The target is a DUF3231 family protein from Bacillaceae.

Target sequence: MRNPFEAIKETIKNFADNEPKPPLHVGEVMDLWTLYTAFHEAHSLYYIALNMTTDPELLHTIHTAIEGSREDTKMIEDFLLKEGVPLPLTNAEKPLSNPDSVPEGVKLTDDEIANLISVKVAAV

Starting minibinder sequence: SKFRRLRRLYRSQSGSIAAVLLLRAFYAKRDGDPEIMEEALEEARELAEEAGVTEEVEEVVEEILS

The predicted pose of the binder on its target:
Amino acid sequence: MRNPFEAIKETIKNFADNEPKPPLHVGEVMDLWTLYTAFHEAHSLYYIALNMTTDPELLHTIHTAIEGSREDTKMIEDFLLKEGVPLPLTNAEKPLSNPDSVPEGVKLTDDEIANLISVKVAAV
Amino acid sequence: SKFRRLRRLYRSQSGSIAAVLLLRAFYAKRDGDPEIMEEALEEARELAEEAGVTEEVEEVVEEILS
């Protein structure tokens, strides 16, 4: 999204003539769907990370991201549904397990986790 | 620390979410839902401070309320 604030201002100005509320147009739907699915993908990665790390700083950062992401995702979901737009398919959240049980050959390091999550979040 | 990049990207998402909330506030105003509009504007302003986009957000708020 290059400059979403300018895009929104243009949208508002286009309807300043007391016109009925327009439906969300395809560009807005695409942007909302993209953001919604990206948050759900990030949720899957957040839970994977919770199952691998014991670092308190990383755990705190991930928990903060989960809390904010759930609220943001719920807001987007409610907006889409109120405007009559169907929700896209999303990934399920991973169950919680014990990081100490993760085999070393499949365990991501804390740096690998941070980089992977950062790449997914930056794509939004 | 080594997780600084992750925290900065969380802040960047706050700007994207503020933009969505402004759009929601506009649609709520046009629907005649002032409670939803006001909640969305309040949250957008909070996120604007986190993301460093307060001026941009207030410009849109002025357009919505005009």
């Amino acid at each position: 999204m290059r400059n979403p604030f300018e895009a929104i201002k243009e949208t508002i100005k286009n309807f300043a003539d007391n016109e009925p509320k327009p439906p969300l147009h395809v560009g807005e739907v695409m942007d909302l769907w993209t953001l919604y699915t990206a948050f759900h993908e990030a949720h899957s990665l957040y839970y994977i990370a919770l199952n691998m790390t014991t670092d308190p700083e990383l755990l705190h950062t991930i928990h903060t991201a989960i809390e904010g992401s759930r609220e943001d995702t719920k807001m987007i979901e409610d907006f889409l549904l109120k405007e009559g737009v169907p929700l896209p398919l999303t990934n399920a959240e991973k169950p919680l397990s014990n990081p100490d049980s993760v085999p070393e050959g499949v365990k991501l390091t804390d740096d690998e986790i941070a980089n992977l999550i950062s790449v997914k979040v930056a794509a939004v | 620390s080594k997780f600084r990049r992750l925290r900065r990207l969380y802040r960047s998402q706050s700007g994207s979410i503020a933009a969505v909330l402004l759009l929601r506030a506009f649609y709520a105003k046009r629907d005649g839902d002032p409670e939803i509009m006001e909640e969305a504007l309040e949250e957008a302003r909070e996120l604007a401070e986190e993301a460093g986009v307060t001026e941009e957000v207030e410009e849109v708020v002025e357009e919505i309320l005009s």

All structures and outcomes here were computed, so every judgment about binding reflects a prediction and not a measurement.

## Candidate 1: positions 31 and 33

D31F+D33W scored far below the parent sequence. In the starting binder, Asp31 formed a salt bridge with the target's Lys21, despite lying near its like-charged Glu83, and Asp33 paired with its Lys82. The candidate could not be placed reliably on the target. Trading both charge pairs for bulky rings was probably costly, though the two substitutions were not tested separately.

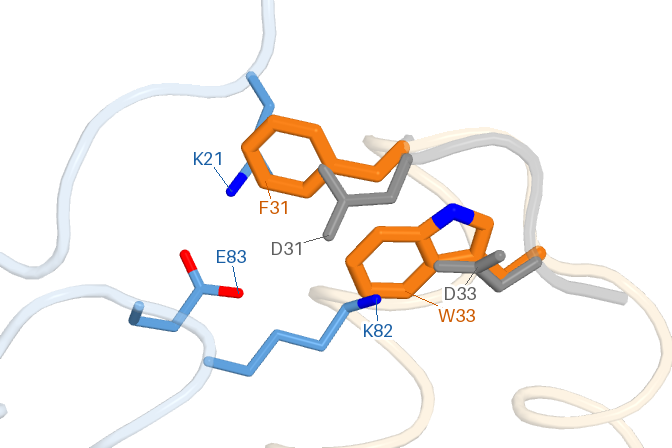
D31F+D33W laid onto the parent's pose near Lys21, Lys82 and Glu83, with old side chains gray, new ones orange and target residues blue. The close-ups each come from a single predicted structure, whose polar contacts are dashed; the text goes by what most predictions agree on, which may be fewer bonds.

## Candidate 2: tryptophan at 27

Y27W scored below the parent. Tyr27, on the binder's first helix, lay against the target's Lys21, Pro22, Leu24, Phe79 and Glu83, where a loop meets a helix. Tryptophan gave no dependable binding pose. Its wider ring may have suited this partly polar site less well than tyrosine, with its hydroxyl tip.

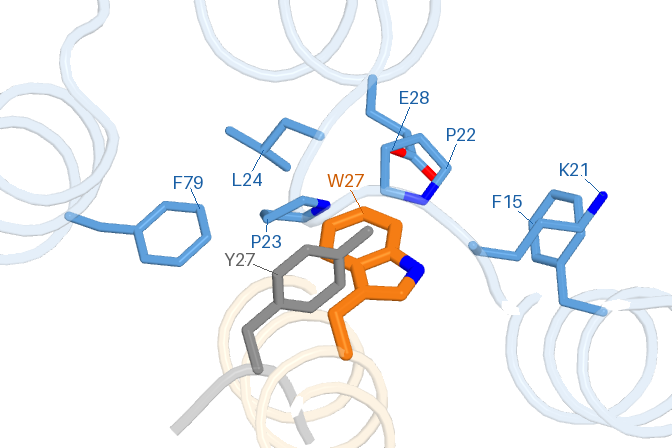
Y27W beside the target's Lys21, Pro22, Leu24 and Phe79.

## Candidate 3: arginine at 27

Y27R scored far above the parent. Like the tyrosine, Arg27 packed against the target's Lys21, Leu24, Phe79 and Glu83, but it added a salt bridge to Glu83 and a hydrogen bond to the backbone of Pro22. The binder's Val20 also gained contact with Phe79.

Arginine offers a long carbon stem for packing and a positive tip that donates hydrogen bonds. That combination apparently outweighed any repulsion from nearby Lys21. This candidate became the parent sequence.

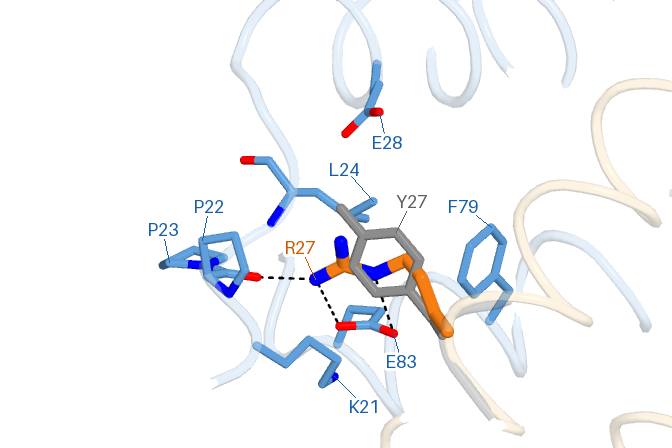
Y27R among the target's Lys21, Pro22, Leu24, Phe79 and Glu83.

## Candidate 4: positions 5 and 64

R5L+I64F landed far below the new parent. The binder's Arg5 had hydrogen-bonded to the target's Asn115 and rested on Ser118, while Ile64, on the third helix, met the target's Ile12. Leucine cannot make that hydrogen bond, and phenylalanine may have crowded Ile12. With the candidate's placement uncertain, neither explanation could be confirmed.

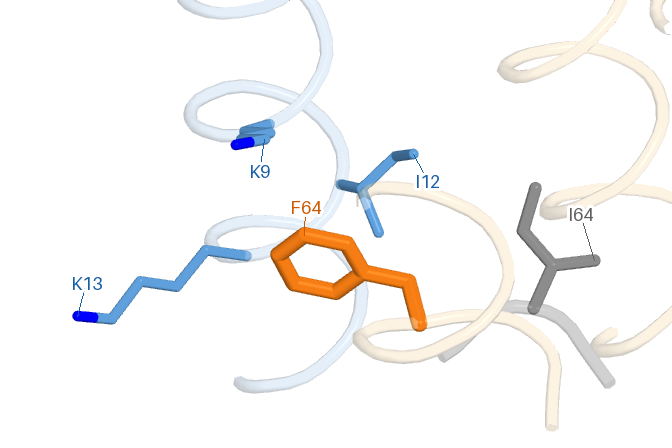
I64F near the target's Lys9, Ile12 and Lys13.

## Candidate 5: aspartate at 56

E56D scored about level with the parent. On the binder's third helix, both glutamate and the shorter aspartate touched the target's Phe5, so the charge and the contact survived. Elsewhere, the binder's Tyr10 picked up a contact with the target's Gly68. The substitution was not kept.

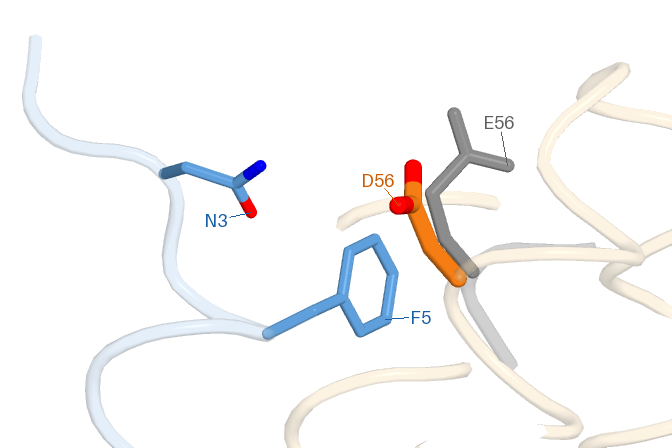
E56D beside the target's Asn3 and Phe5.

## Candidate 6: positions 10 and 27

With Y10F+R27L, the score fell far below the parent's, and no convincing pose emerged. The binder's Tyr10 had packed against the target's Ala65, and phenylalanine removed only its hydroxyl. Leucine at 27 could supply neither the salt bridge to the target's Glu83 nor the hydrogen bond to Pro22. That seemed the likelier cause, although this pair alone could not establish it.

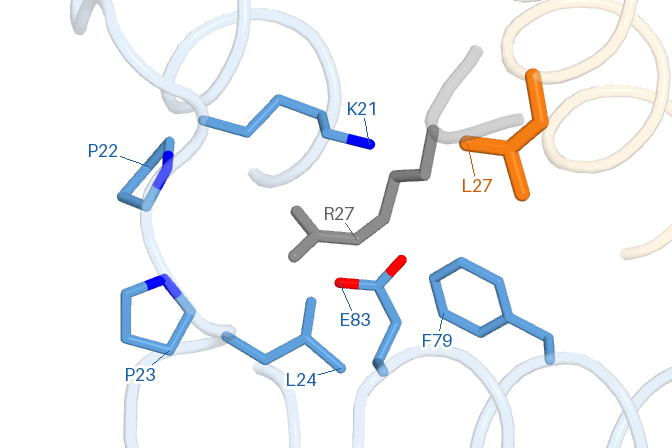
R27L near the target's Pro22, Leu24, Phe79 and Glu83.

## Candidate 7: asparagine at 5, tyrosine at 64

R5N+I64Y scored far below the parent. The substitutions shortened the binder side chain that reached the target's Asn115 and Ser118, and again put a ring where Ile64 had met the target's Ile12. The modelled complex was unreliable. An aromatic residue at 64 had now featured in two large drops, each time alongside the loss of Arg5.

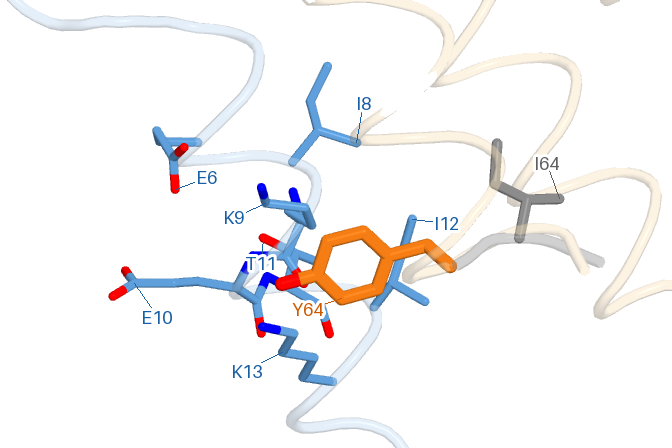
I64Y laid onto the parent's pose near the target's Lys9, Ile12 and Lys13.

## Candidate 8: positions 13 and 27

Q13P+R27E came in far below the parent, without a trustworthy pose. The binder's Gln13 had packed against the target's Phe39 and Val121 from within the first helix, which proline would tend to kink. Glutamate at 27 reversed the charge facing the target's Glu83, potentially turning attraction into repulsion. Either change could have been enough.

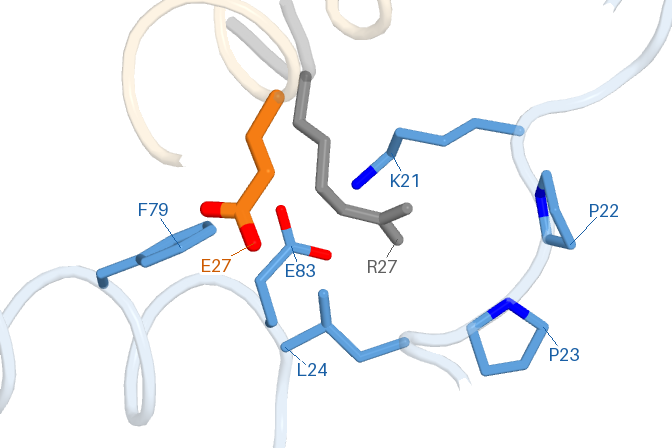
R27E laid onto the parent's pose near the target's Lys21, Pro22 and Glu83.

## Candidate 9: positions 5 and 22

R5N+L22I roughly matched the parent's score. The binder's Asn5 lost the arginine's hydrogen bond to the target's Asn115 and only grazed Ser118. At binder position 22, leucine had touched the target's Phe5, whereas isoleucine met Ile8, exchanging one hydrophobic contact for another.

The parent was retained. Since R5N was tolerated here, the tyrosine at 64 became the stronger suspect in candidate 7.

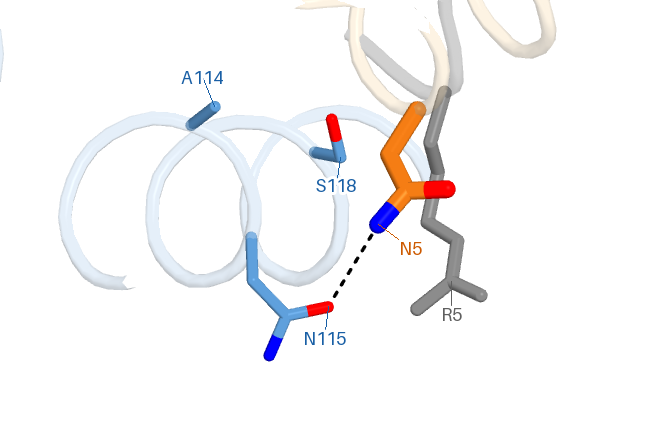
R5N beside the target's Ala114, Asn115 and Ser118.

## Candidate 10: positions 21 and 59

L21I+E59K scored far below the parent. The binder's Leu21 had rested on the target's Met75, and its Glu59 had formed a salt bridge with the target's Lys9 while sitting near Glu6. No reliable pose was found for the candidate. Lysine at 59 might have attracted Glu6 but repelled Lys9, and isoleucine, which branches close to the backbone, is less favorable in a helix than leucine. Their separate effects remained unknown.

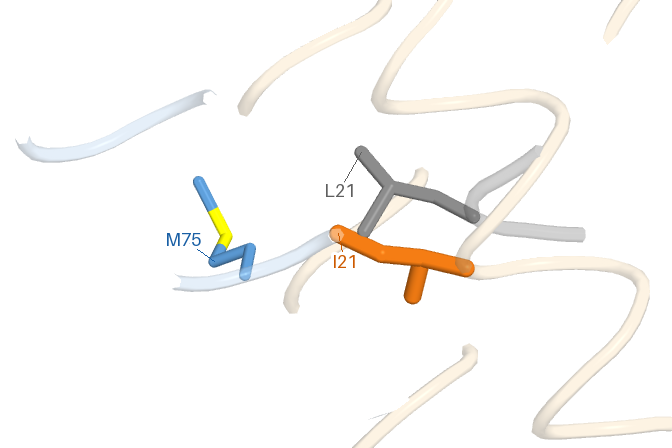
L21I next to the target's Met75.

## Candidate 11: positions 9 and 14

L9A+S14R scored above the parent. Although smaller than leucine, the binder's Ala9 still touched the target's Ser118, Val121 and Ala122. Ser14 had made no consistent contact, whereas Arg14 reached the target's Asp72 and formed a salt bridge. The binder's Leu6 also gained a backbone hydrogen bond to Ser118.

The new charge pair may have helped, and alanine may have let the first helix settle closer, but neither substitution was tested alone. Both were carried into the new parent sequence.

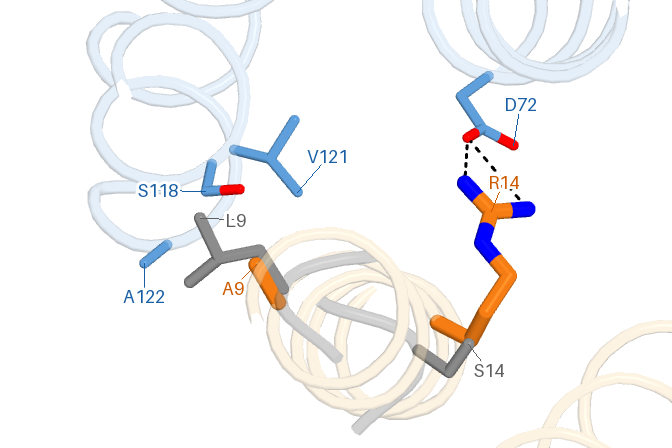
L9A+S14R with the target's Asp72, Ser118, Val121 and Ala122.

## Candidate 12: aspartate at 56 on the new parent

E56D left the score essentially unchanged. The binder's Asp56 kept the glutamate's contact with the target's Phe5, while the distant hydrogen bond from Arg5 to the target's Asn115 disappeared. This was another hint that the bond mattered little. Glu56 stayed.

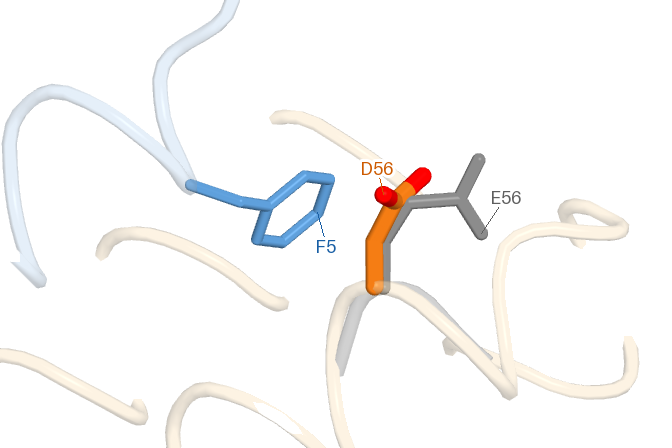
E56D against the target's Phe5.

## Candidate 13: methionine at 24

R24M scored below the parent. The binder's Arg24 had packed on the target's Phe79, and methionine touched both Phe79 and Met75. Elsewhere, the binder's Ser16 gained a hydrogen bond to the backbone of the target's Val124, but three contacts vanished: Ser1 with the target's Glu57, Phe3 with Ala114, and Val20 with Met75.

The local packing did not explain the decline. Losing a positive charge near the target's acidic Asp78, or a small shift of the whole helix, may have contributed.

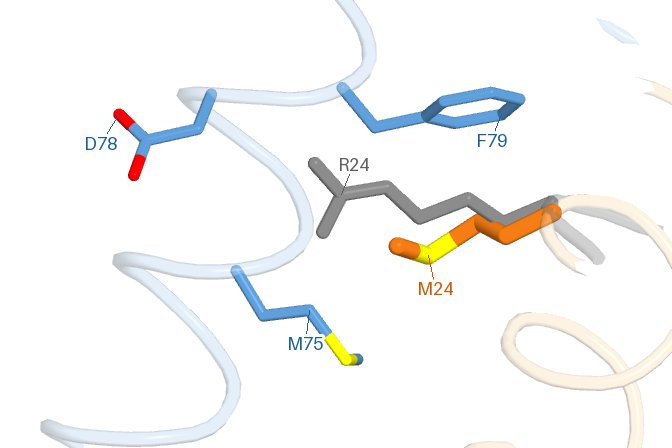
R24M near the target's Met75, Asp78 and Phe79.

## Candidate 14: leucine at 27

On its own, R27L scored far below the parent and left the binder's placement in doubt. Arginine's salt bridge to the target's Glu83 and hydrogen bond to Pro22 were both beyond leucine's chemistry. The result suggested that hydrophobic packing alone was insufficient here, and that R27L could have accounted for the drop in candidate 6.

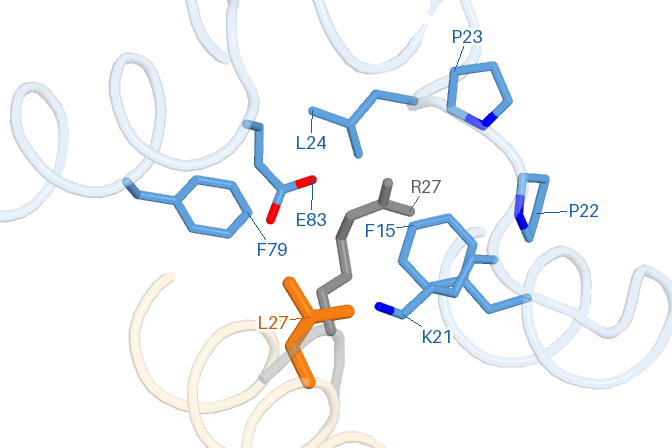
R27L among the target's Lys21, Pro22, Leu24, Phe79 and Glu83.

## Candidate 15: lysine at 30

R30K scored on a par with the parent. The binder's Arg30 had lain against Phe15 and Lys21 in the target's loop and hydrogen-bonded to the backbone of Glu19. Lysine kept only the Lys21 contact, and the binder's Ser1 lost its hydrogen bond to the target's Glu57. These interactions appeared dispensable, but the substitution offered no gain and was set aside.

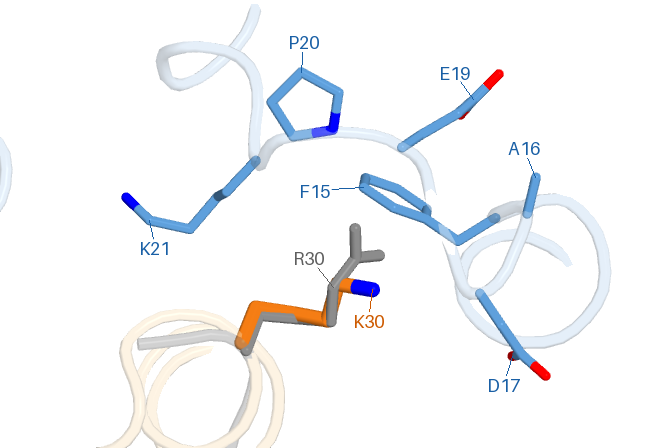
R30K along the target's loop, including Phe15, Glu19 and Lys21.

## Candidate 16: phenylalanine at 30

R30F scored neither clearly above nor below the parent. The ring gave up arginine's hydrogen bond to the target's Glu19 but packed against Phe15, Pro20 and Lys21. Binder position 30 thus seemed to need no positive charge, in contrast to position 27 just one helical turn away. The parent stayed as it was.

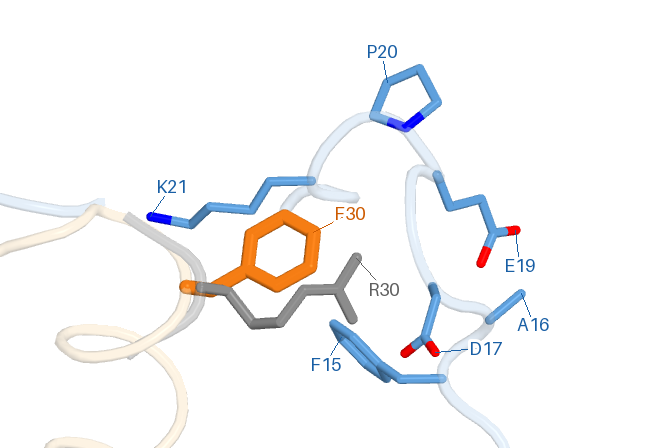
R30F beside the target's Phe15, Pro20 and Lys21.

## Candidate 17: positions 2 and 3

K2P+F3A scored about the same as the parent. In the binder's N-terminal loop, Lys2 had formed a salt bridge with the target's Asp55, whereas proline lay against Asp110 and Asp111. Ala3 kept phenylalanine's contacts with the target's Glu57 and Leu58 but lost Ala114.

The binder also lost hydrogen bonds from Ser1 to Glu57 and from Leu6 to Ser118, along with Ala9's contact with Ala122. This end of the interface seemed able to rearrange at little cost. Neither substitution was kept.

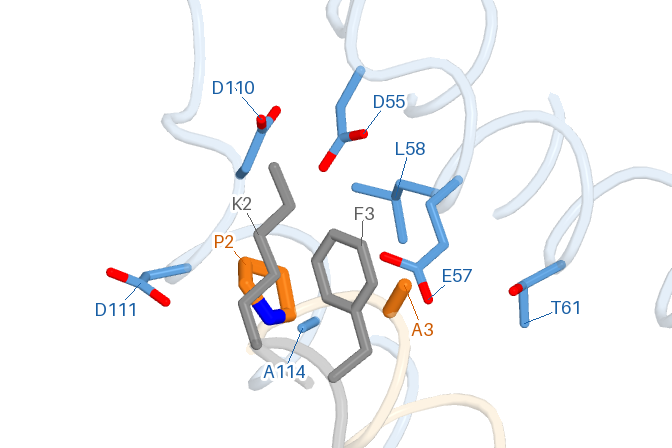
K2P+F3A near the target's Asp55, Glu57, Leu58, Asp110, Asp111 and Ala114.

## What the predictions favor

The best design was candidate 11, carrying L9A+S14R+Y27R. It scored far above the starting sequence, and its interface was predicted with confidence.

Final sequence: SKFRRLRRAYRSQRGSIAAVLLLRAFRAKRDGDPEIMEEALEEARELAEEAGVTEEVEEVVEEILS

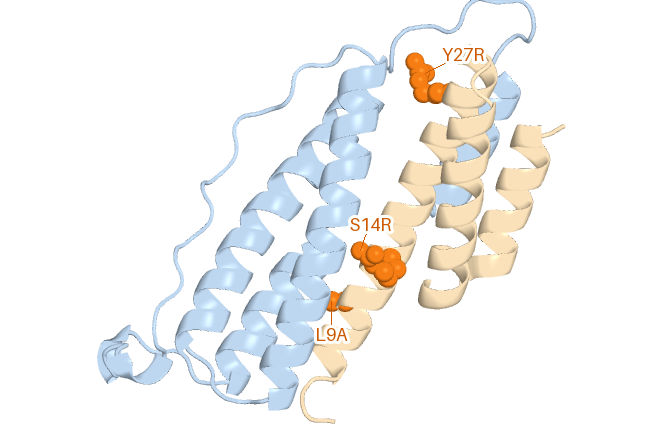
The final complex, with the target pale blue, the binder pale orange and the side chains that differ from the start as orange spheres.

The predictions favored a hydrophobic helical face with well-placed charges alongside it. The clearest preference was for arginine at binder position 27, where it could pack on the target's Leu24 and Phe79 while bonding to Glu83 and the Pro22 backbone. Arginine was also preferred to methionine at 24. A small residue at 9, facing the target's Val121 and Ala122, and an arginine at 14, reaching Asp72, were favored as a pair.

In the modelled interface, the binder's Ile17, Val20, Leu21 and Leu23 covered the target's Phe39, Leu32, Met75 and Phe79. Its Val53, Val57, Val60 and Ile64 lined the target's Phe5, Ile8 and Ile12. Most of these positions were never varied, so their importance rests on the models alone. Binder positions 2, 3, 5, 22, 30 and 56 tolerated at least one change.

The predictions argued most directly against leucine or tryptophan at 27 and methionine at 24. On the weaker evidence of paired substitutions, they also discouraged aromatic rings at 64, proline at 13, glutamate at 27 and isoleucine at 21. The same evidence favored keeping the acidic residues at 31, 33 and 59, which paired with the target's Lys21, Lys82 and Lys9.